Designing an antibody Fv against a bacterial ribosome-associated protein

The target is a bacterial ribosome-associated protein, or possibly one domain of it: MPPRSPIPQPVIVRAVPIELCQFLKFGGLTGTGGEAKQVISQGLVTLNGTVETQKRKKLLAGDQVTYDGKTLVVALA

The starting binder is an antibody Fv: VH: EVQLVQSGAEVKKPGESLKISCKGSGYLITFDMFGWVRQMPGKGLEWMGMIFLYNSETRYSPSFQGQVTISADKSITTAYLQWSSLKASDTAMYYCARLDWENNAIAVGPWGQGTLVTVSS VL: DIVMTQTPLSSPVTLGQPASISCRSSQSLLDSSGNNQLSWLQQRPGQPPRLLIYKASTRASGVPDRFSGSGAGTDFTLKISRVEAEDVGVYYCMQTLDFPFTFGGGTKVEIK

Folding the sequences together gives this model.
């Protein structure tokens, strides 16, 4: 069975799509956009349960991003 | 404020189906999570499972997996708990609770008033 | 599953005196951000549960300040500084760190 992800915490964005690296910074998973791009390229971030290495991957409402044991879900205002 | 109103008490026979409901009201709860808790007569609380309202993702505690179905209707902010074939051992009080992220922690409440389900011949 | 162990099972208390309830978890309840995912619930006779404390020590809205939570990691305590008649009921700790969420066995507080 696949491992269960942490309970997602919603992060409200003004519009979708939003880039993965922008979302990591906006959601507080990283302190900077540069840090976001680095951890994505290193394979430390999953999108909907799968490792995602595309720094500018477009996210839509309902997408779940996990980094450092914390899961955020994209929520549209 | 958010309030949870559950469907009324049920008296059933073994083998019958049942679907009980938990309706949320108040502020927008599009991203709310709803949990179901069983309390057998004179016993403590047991977590049954939960549903994420915005996408209908469900998670069941292992002892309830395959025993009940949790579902929701987002358009009326209502969660459901249902049995396809009730057993006498399903006799219990069933509570729903809202789960919300507050100050980087999950707050479990408010709670519904409970639905008493009695299953007897 | 994370096992939650409460002591005592029953706590008869003289009106106006303090009460203290212990909860231990089989593993740390600290999340990756340093927050303890531990809640305390009150269930008065014939009523649904009510959230008292979350994040180990944060009182929920409308909860009197005579209720306080403390502890971290695996050891947590709920204290009632001066027990009132309305505090009679069963108190549960609950972890919300990892699924499935789990409850302690409950502690009955009663006036002797």
């Amino acid at each position: 069975m696949p491992p269960r992800s942490p309970i997602p915490q919603p992060v409200i964005v003004r519009a979708v799509p939003i880039e993965l690296c922008q979302f990591l910074k906006f959601g507080g998973l990283t302190g900077t956009g540069g840090e976001a791009k680095q951890v994505i390229s290193q394979g430390l971030v999953t999108l909907n349960g799968t490792v995602e290495t595309q720094k500018r991957k477009k996210l839509l409402a309902g997408d779940q991003v996990t980094y450092d044991g914390k899961t955020l879900v994209v929520a549209l205002a | 404020e958010v309030q949870l109103v559950q469907s009324g008490a049920e008296v059933k026979k073994p083998g019958e189906s049942l679907k009980i409901s938990c309706k949320g009201s108040g502020y927008l709860i599009t991203f709310d999570m709803f949990g179901w808790v069983r309390q057998m007569p004179g016993k403590g609380l047991e977590w049954m499972g939960m549903i994420f309202l915005y996408n209908s993702e469900t998670r069941y505690s292992p002892s309830f997996q395959g025993q009940v179905t949790i579902s929701a209707d987002k358009s009326i902010t209502t969660a459901y708990l249902q049995w396809s074939s009730l057993k006498a051992s399903d006799t219990a009080m069933y509570y729903c609770a809202r789960l919300d992220w507050e100050n980087n922690a999950i707050a479990v409440g408010p709670w519904g008033q409970g639905t008493l389900v009695t299953v007897s011949s | 599953d994370i096992v939650m162990t409460q002591t005592p099972l029953s706590s008869p208390v003289t009106l106006g005196q303090p009460a203290s309830i212990s909860c231990r978890s089989s593993q740390s309840l600290l999340d990756s951000s340093g927050n303890n995912q531990l809640s305390w619930l009150q269930q008065r006779p014939g009523q649904p549960p009510r959230l008292l404390i979350y994040k180990a020590s944060t009182r929920a809205s409308g909860v009197p300040d005579r209720f306080s939570g403390s502890g971290a990691g695996t050891d947590f305590t709920l204290k009632i500084s001066r027990v009132e008649a309305e505090d009679v009921g069963v108190y549960y700790c609950m972890q919300t760190l990892d699924f499935p969420f789990t409850f302690g066995g409950g502690t009955k507080v009663e006036i002797k």

Numbering runs sequentially along each chain and follows no antibody scheme. Every structure and outcome here is computed by evaluating modelled interfaces, and none is measured.

The site spans a proline-rich stretch near the target's N-terminus and a loop and strand near its C-terminus. Initially, heavy-chain M33, M50, F52, R59, W101 and I106 and light-chain F101 gather around target I7. Heavy-chain F31 rests on target A75, heavy-chain Y54 lies against target V73, and light-chain S32 hydrogen-bonds to the backbone of target D68. Each design is compared with the baseline, the best design so far.

Which binds more strongly, heavy-chain M33->Y or the starting baseline? The variant is predicted to be stronger. In CDR-H1, methionine touches only target I7. Tyrosine keeps that contact, reaches target P10 and hydrogen-bonds to the backbone of target P8. The pose shifts, bringing heavy-chain F31 onto target I12 and heavy-chain F52 onto target P10. A ring tipped with a hydroxyl seems to suit this mix of prolines and exposed backbone. The substitution is carried forward.

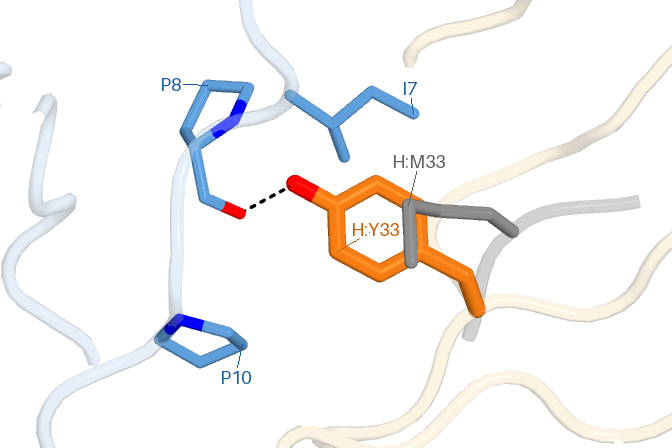
Heavy-chain M33->Y, with the old side chain in gray, the new one in orange and target I7, P8 and P10 in blue. Dashes in these pictures mark polar contacts in a single prediction; the description keeps to bonds found in a majority of the models.

Suppose heavy-chain L28->Y is present: is the Fv a poorer binder? Yes, it is predicted to be far poorer. The leucine only grazes target I12, and the tyrosine variant cannot be placed reliably, so the contacts do not explain the loss.

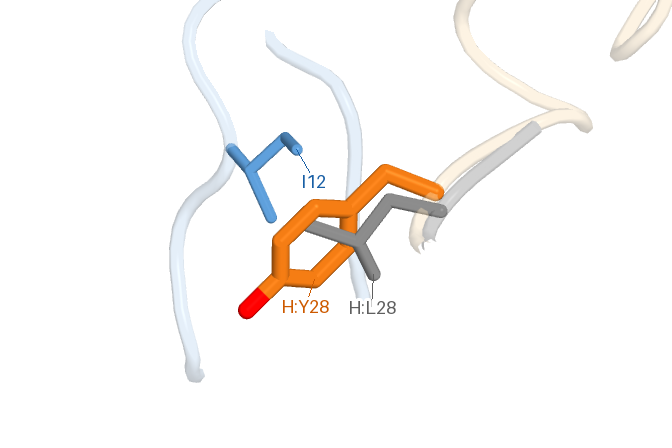
Heavy-chain L28->Y beside target I12.

What happens to affinity when light-chain D98->A is introduced? Predicted affinity falls. This CDR-L3 aspartate lies against target P3 and R4 and hydrogen-bonds to the R4 backbone, whereas alanine makes no lasting contact. The pose also shifts, and heavy-chain Y33 loses its hydrogen bond to target P8 and its contact with P10, so part of the cost may be indirect.

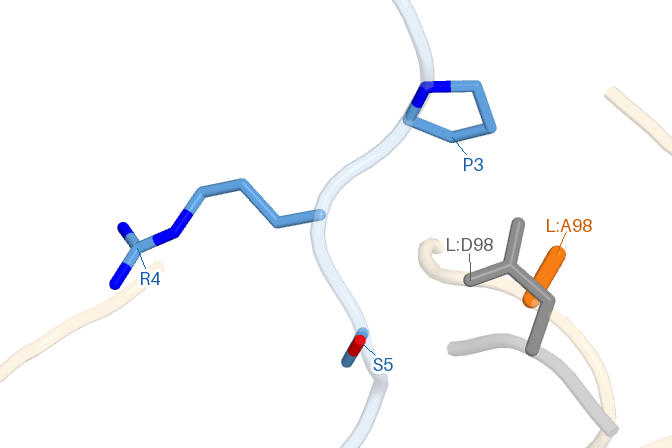
Light-chain D98->A with target P3, R4 and S5.

Does the heavy-chain Y33->I variant lose affinity? Yes, a loss is predicted. Isoleucine touches target P8 but gives up I7, P10 and the backbone hydrogen bond, and the pose moves. Hydrophobic character alone apparently cannot replace the tyrosine's reach and hydroxyl.

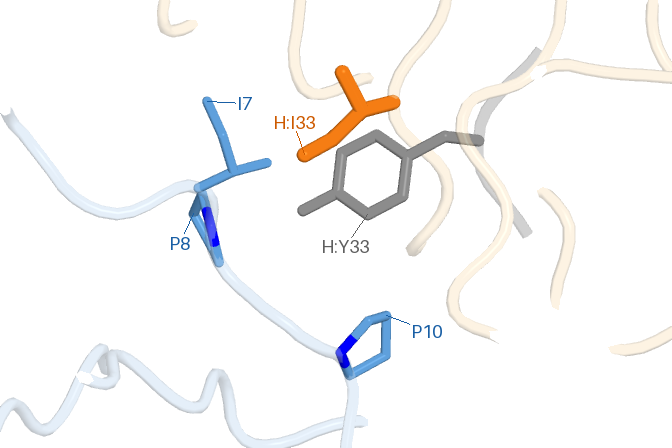
Heavy-chain Y33->I with target I7, P8 and P10.

If the baseline acquires heavy-chain Y33->K + light-chain D98->N, which way does binding move? Sharply downward, the prediction says. Both original residues hold the target's N-terminal stretch, the tyrosine at I7, P8 and P10 and the aspartate at P3 and R4. No dependable pose emerges for the variant. Losing the ring is a plausible cause, but the two effects cannot be separated.

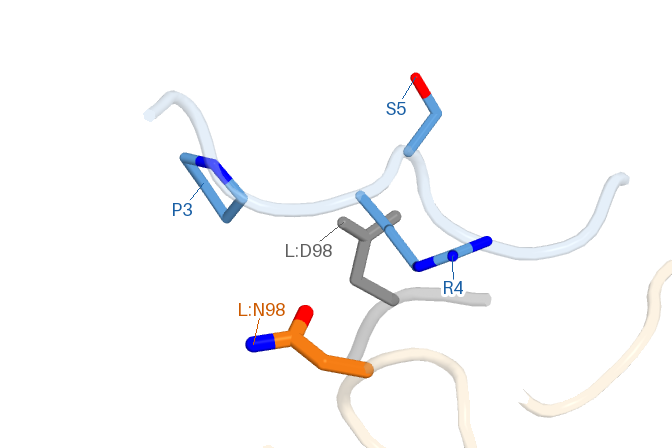
Light-chain D98->N with target P3, R4 and S5.

Rank heavy-chain W101->Q against the baseline: which binds more strongly? The baseline is predicted to. The CDR-H3 tryptophan lies across target I7, P8 and Q9, while the glutamine variant's placement is uncertain. A smaller, polar side chain probably cannot supply the same broad packing surface.

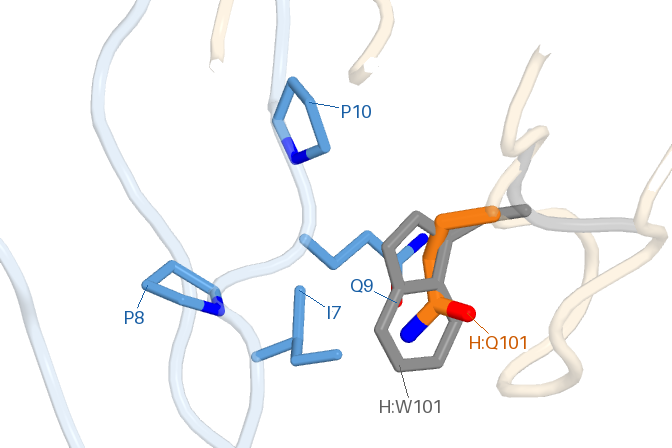
Heavy-chain W101->Q with target I7, P8, Q9 and P10.

Would heavy-chain Y54->N make this a poorer binder? Yes, a poorer one by prediction. In CDR-H2, tyrosine covers target A75 and hydrogen-bonds to the backbone of target L76. Asparagine merely brushes L76, which suggests that it is too short to engage this strand.

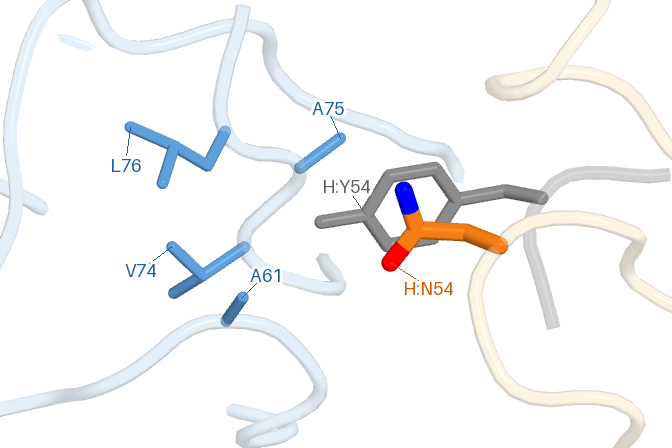
Heavy-chain Y54->N with target A61, V74, A75 and L76.

What does light-chain S32->L do to affinity? Computed affinity holds steady. This CDR-L1 position exchanges a hydrogen bond to the backbone of target D68 for packing against target G69, and light-chain D98 loses its hydrogen bond to target R4. The changes may offset one another, or these bonds may contribute little. The baseline keeps serine.

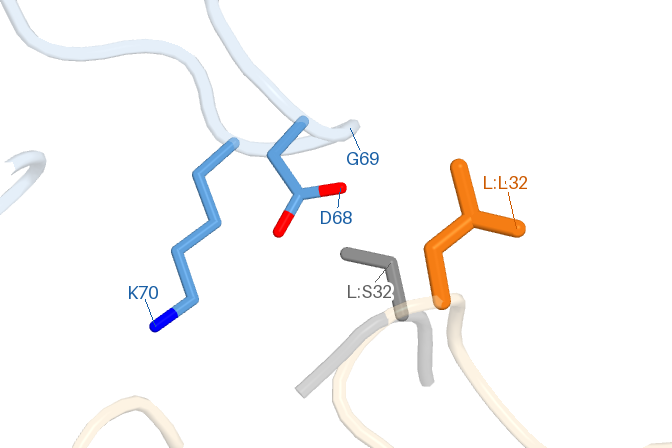
Light-chain S32->L with target D68, G69 and K70.

Does the design with heavy-chain Y54->I + light-chain S33->D lose affinity? Yes, the predicted loss is large. In the baseline, the tyrosine engages target A75 and L76, and the serine just reaches target K70. The variant has no trustworthy pose. The result fits the earlier cost of replacing this tyrosine, although the aspartate may also contribute.

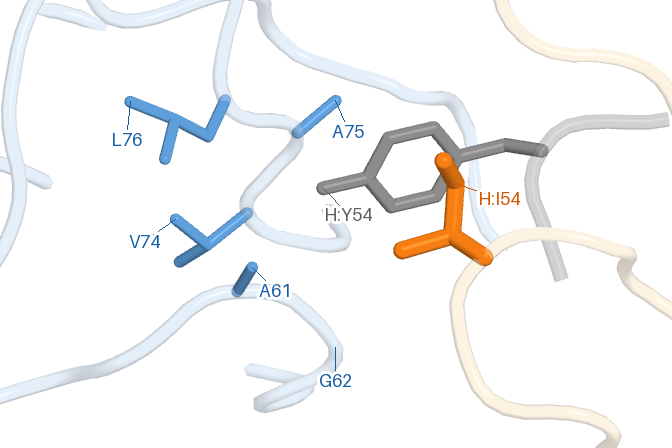
Heavy-chain Y54->I with target A61, G62, V74, A75 and L76.

Which direction would binding take with heavy-chain F52->P + light-chain S32->L? It is expected to drop steeply. The phenylalanine bridges target P10 and V73, and the serine bonds to the backbone of target D68; the new contacts cannot be assigned. Since the leucine alone is about neutral, proline is the likelier cause. It removes the aromatic bridge and may distort CDR-H2.

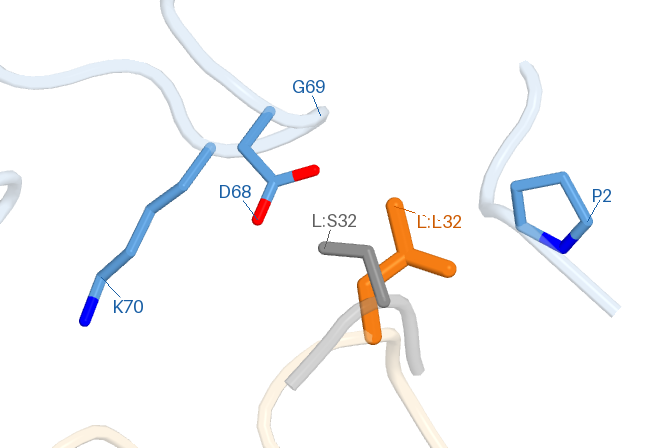
Light-chain S32->L with target P2, D68, G69 and K70.

Between light-chain Q37->E and the baseline, which binds more strongly? The variant appears stronger in the model. Glutamine has no stable target contact, whereas the similarly sized but negative glutamate forms a salt bridge with target K70. Light-chain D31 now pairs with that lysine too, and heavy-chain N104 gains a hydrogen bond to target Q9 and a backbone hydrogen bond with K70. The added charge seems to organize a polar network. The substitution joins the baseline.

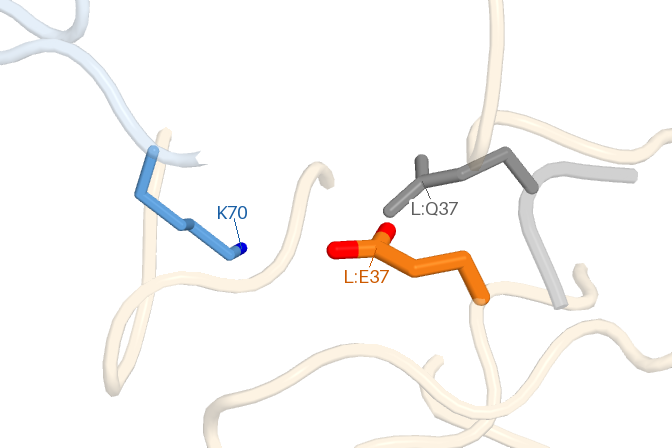
Light-chain Q37->E with target K70.

Suppose heavy-chain Y33->M restores the original residue: is the binder poorer? Yes, it is modelled as poorer. Tyrosine here contacts target I7, P8 and P10 and bonds to the P8 backbone. Methionine retains only the packing against P8, and in the shifted pose heavy-chain F52 leaves target P10. The preference for tyrosine thus survives the light-chain change.

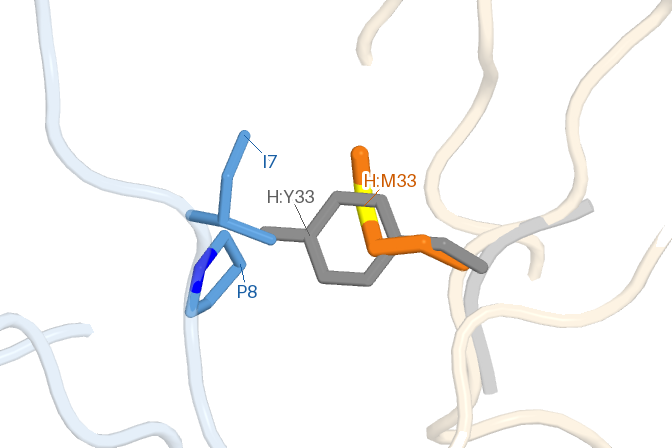
Heavy-chain Y33->M with target I7 and P8.

How does affinity respond to heavy-chain N104->D? It is predicted to fall. This CDR-H3 asparagine hydrogen-bonds with target Q9, G27 and K70, the latter two through backbone atoms. Aspartate replaces those links with a salt bridge to K70, while light-chain D31 loses its own. Another acid may simply compete for a lysine that already has partners.

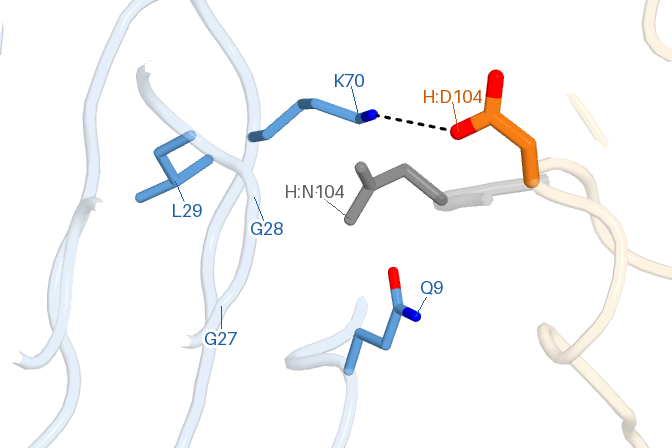
Heavy-chain N104->D with target Q9, G27, G28, L29 and K70.

Is affinity lost with heavy-chain F52->Y + heavy-chain Y54->F? Yes, a great deal, according to the prediction. The original pair covers target P10, V73 and A75 and bonds to the L76 backbone, while the variant settles into no reliable pose. The added hydroxyl might crowd a nonpolar contact, and the removed one might cost a hydrogen bond, but neither change is tested alone.

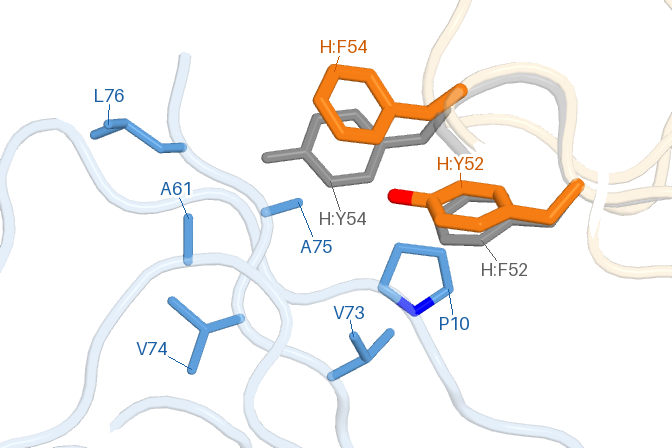
Heavy-chain F52->Y + heavy-chain Y54->F with target P10, A61, V73, V74, A75 and L76.

If the baseline takes on heavy-chain F31->V + heavy-chain D32->N, where does binding go? Upward, the model predicts. Phenylalanine touches target I12, A75, L76 and A77, and valine keeps just I12 and A75. Neither residue at heavy-chain position 32 makes a lasting target contact. The contacts do not explain the gain, and neither substitution can take sole credit. Both are carried forward.

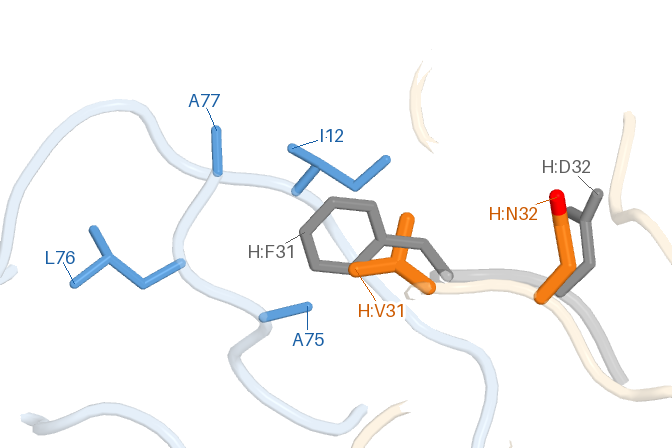
Heavy-chain F31->V + heavy-chain D32->N with target I12, A75, L76 and A77.

Rank heavy-chain L28->Y against this baseline: which is stronger? Neither; their predicted binding is about equal. Tyrosine keeps the leucine's contact with target I12 and adds A77 without evident benefit, so leucine stays. The contrast with the earlier large loss suggests that this substitution's effect depends on the rest of the binder.

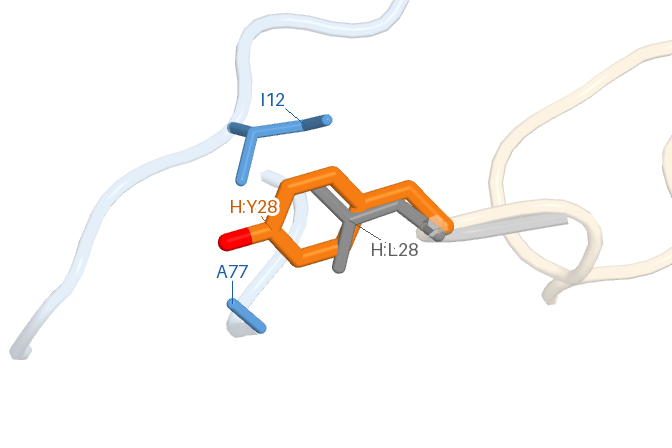
Heavy-chain L28->Y with target I12 and A77.

With heavy-chain N103->D present, does the binder become poorer? No, it is predicted to be about as good as before. Neither side chain steadily touches the target, which may explain why an acid is tolerated here but costly at neighboring heavy-chain position 104. The baseline is unchanged.

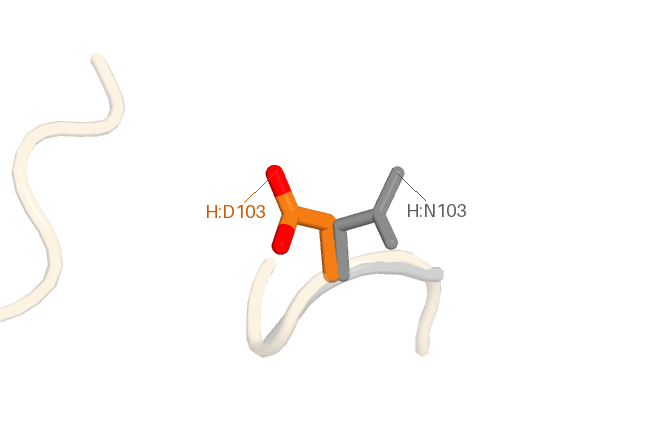
Heavy-chain N103->D, with no target residue near enough to be drawn.

What happens to affinity when light-chain E37->Y is introduced? Modelled affinity falls. The salt bridge to target K70 disappears, and tyrosine finds no stable partner. Heavy-chain N104 also loses its hydrogen bonds to target Q9, G27 and K70, and a new bond from light-chain S33 to K70 apparently fails to compensate. This supports the idea that glutamate holds the network together.

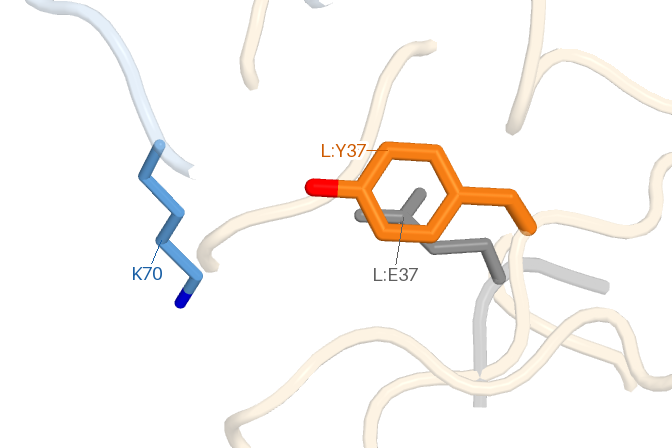
Light-chain E37->Y with target K70.

The best design overall carries heavy-chain F31->V + D32->N + M33->Y together with light-chain Q37->E. Its interface is modelled with confidence, and it is predicted to bind far better than the starting Fv.

Its sequence is: VH: EVQLVQSGAEVKKPGESLKISCKGSGYLITVNYFGWVRQMPGKGLEWMGMIFLYNSETRYSPSFQGQVTISADKSITTAYLQWSSLKASDTAMYYCARLDWENNAIAVGPWGQGTLVTVSS VL: DIVMTQTPLSSPVTLGQPASISCRSSQSLLDSSGNNELSWLQQRPGQPPRLLIYKASTRASGVPDRFSGSGAGTDFTLKISRVEAEDVGVYYCMQTLDFPFTFGGGTKVEIK

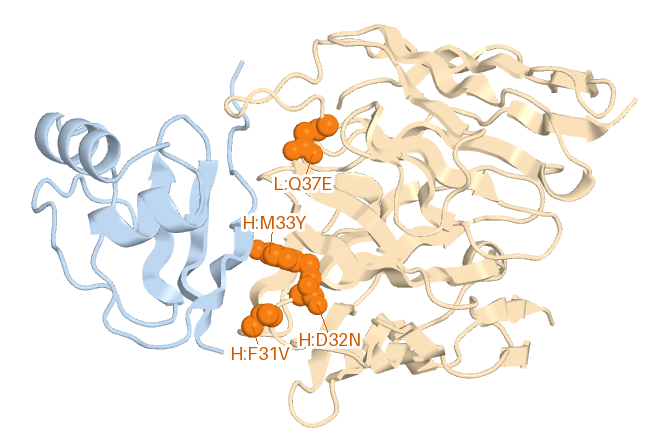
The final complex, with the target in pale blue, the binder in pale orange and the side chains that differ from the start as orange spheres.

Against this target, the predictions favor aromatic side chains along the stretch from I7 to P10. Heavy-chain Y33 combines packing with a backbone hydrogen bond, heavy-chain W101 supplies a broad surface, and heavy-chain F52 links target P10 to V73. Heavy-chain M50 and R59 and light-chain F101 also surround target I7, though they go untested. On the target's C-terminal strand, the favored design has heavy-chain Y54 reaching A75 and L76. A compact heavy-chain V31, introduced together with N32, sits against target I12 and A75.

Around target K70, the predictions favor an acid at light-chain position 37, alongside light-chain D31, and a neutral, hydrogen-bonding asparagine at heavy-chain position 104. They also prefer aspartate to alanine at light-chain position 98, although it is not among the final design's steady contacts. They argue against replacing the aromatics at heavy-chain positions 33, 52, 54 and 101, swapping the two CDR-H2 aromatics for each other, or trading the hydrogen bonds of heavy-chain N104 for another salt bridge.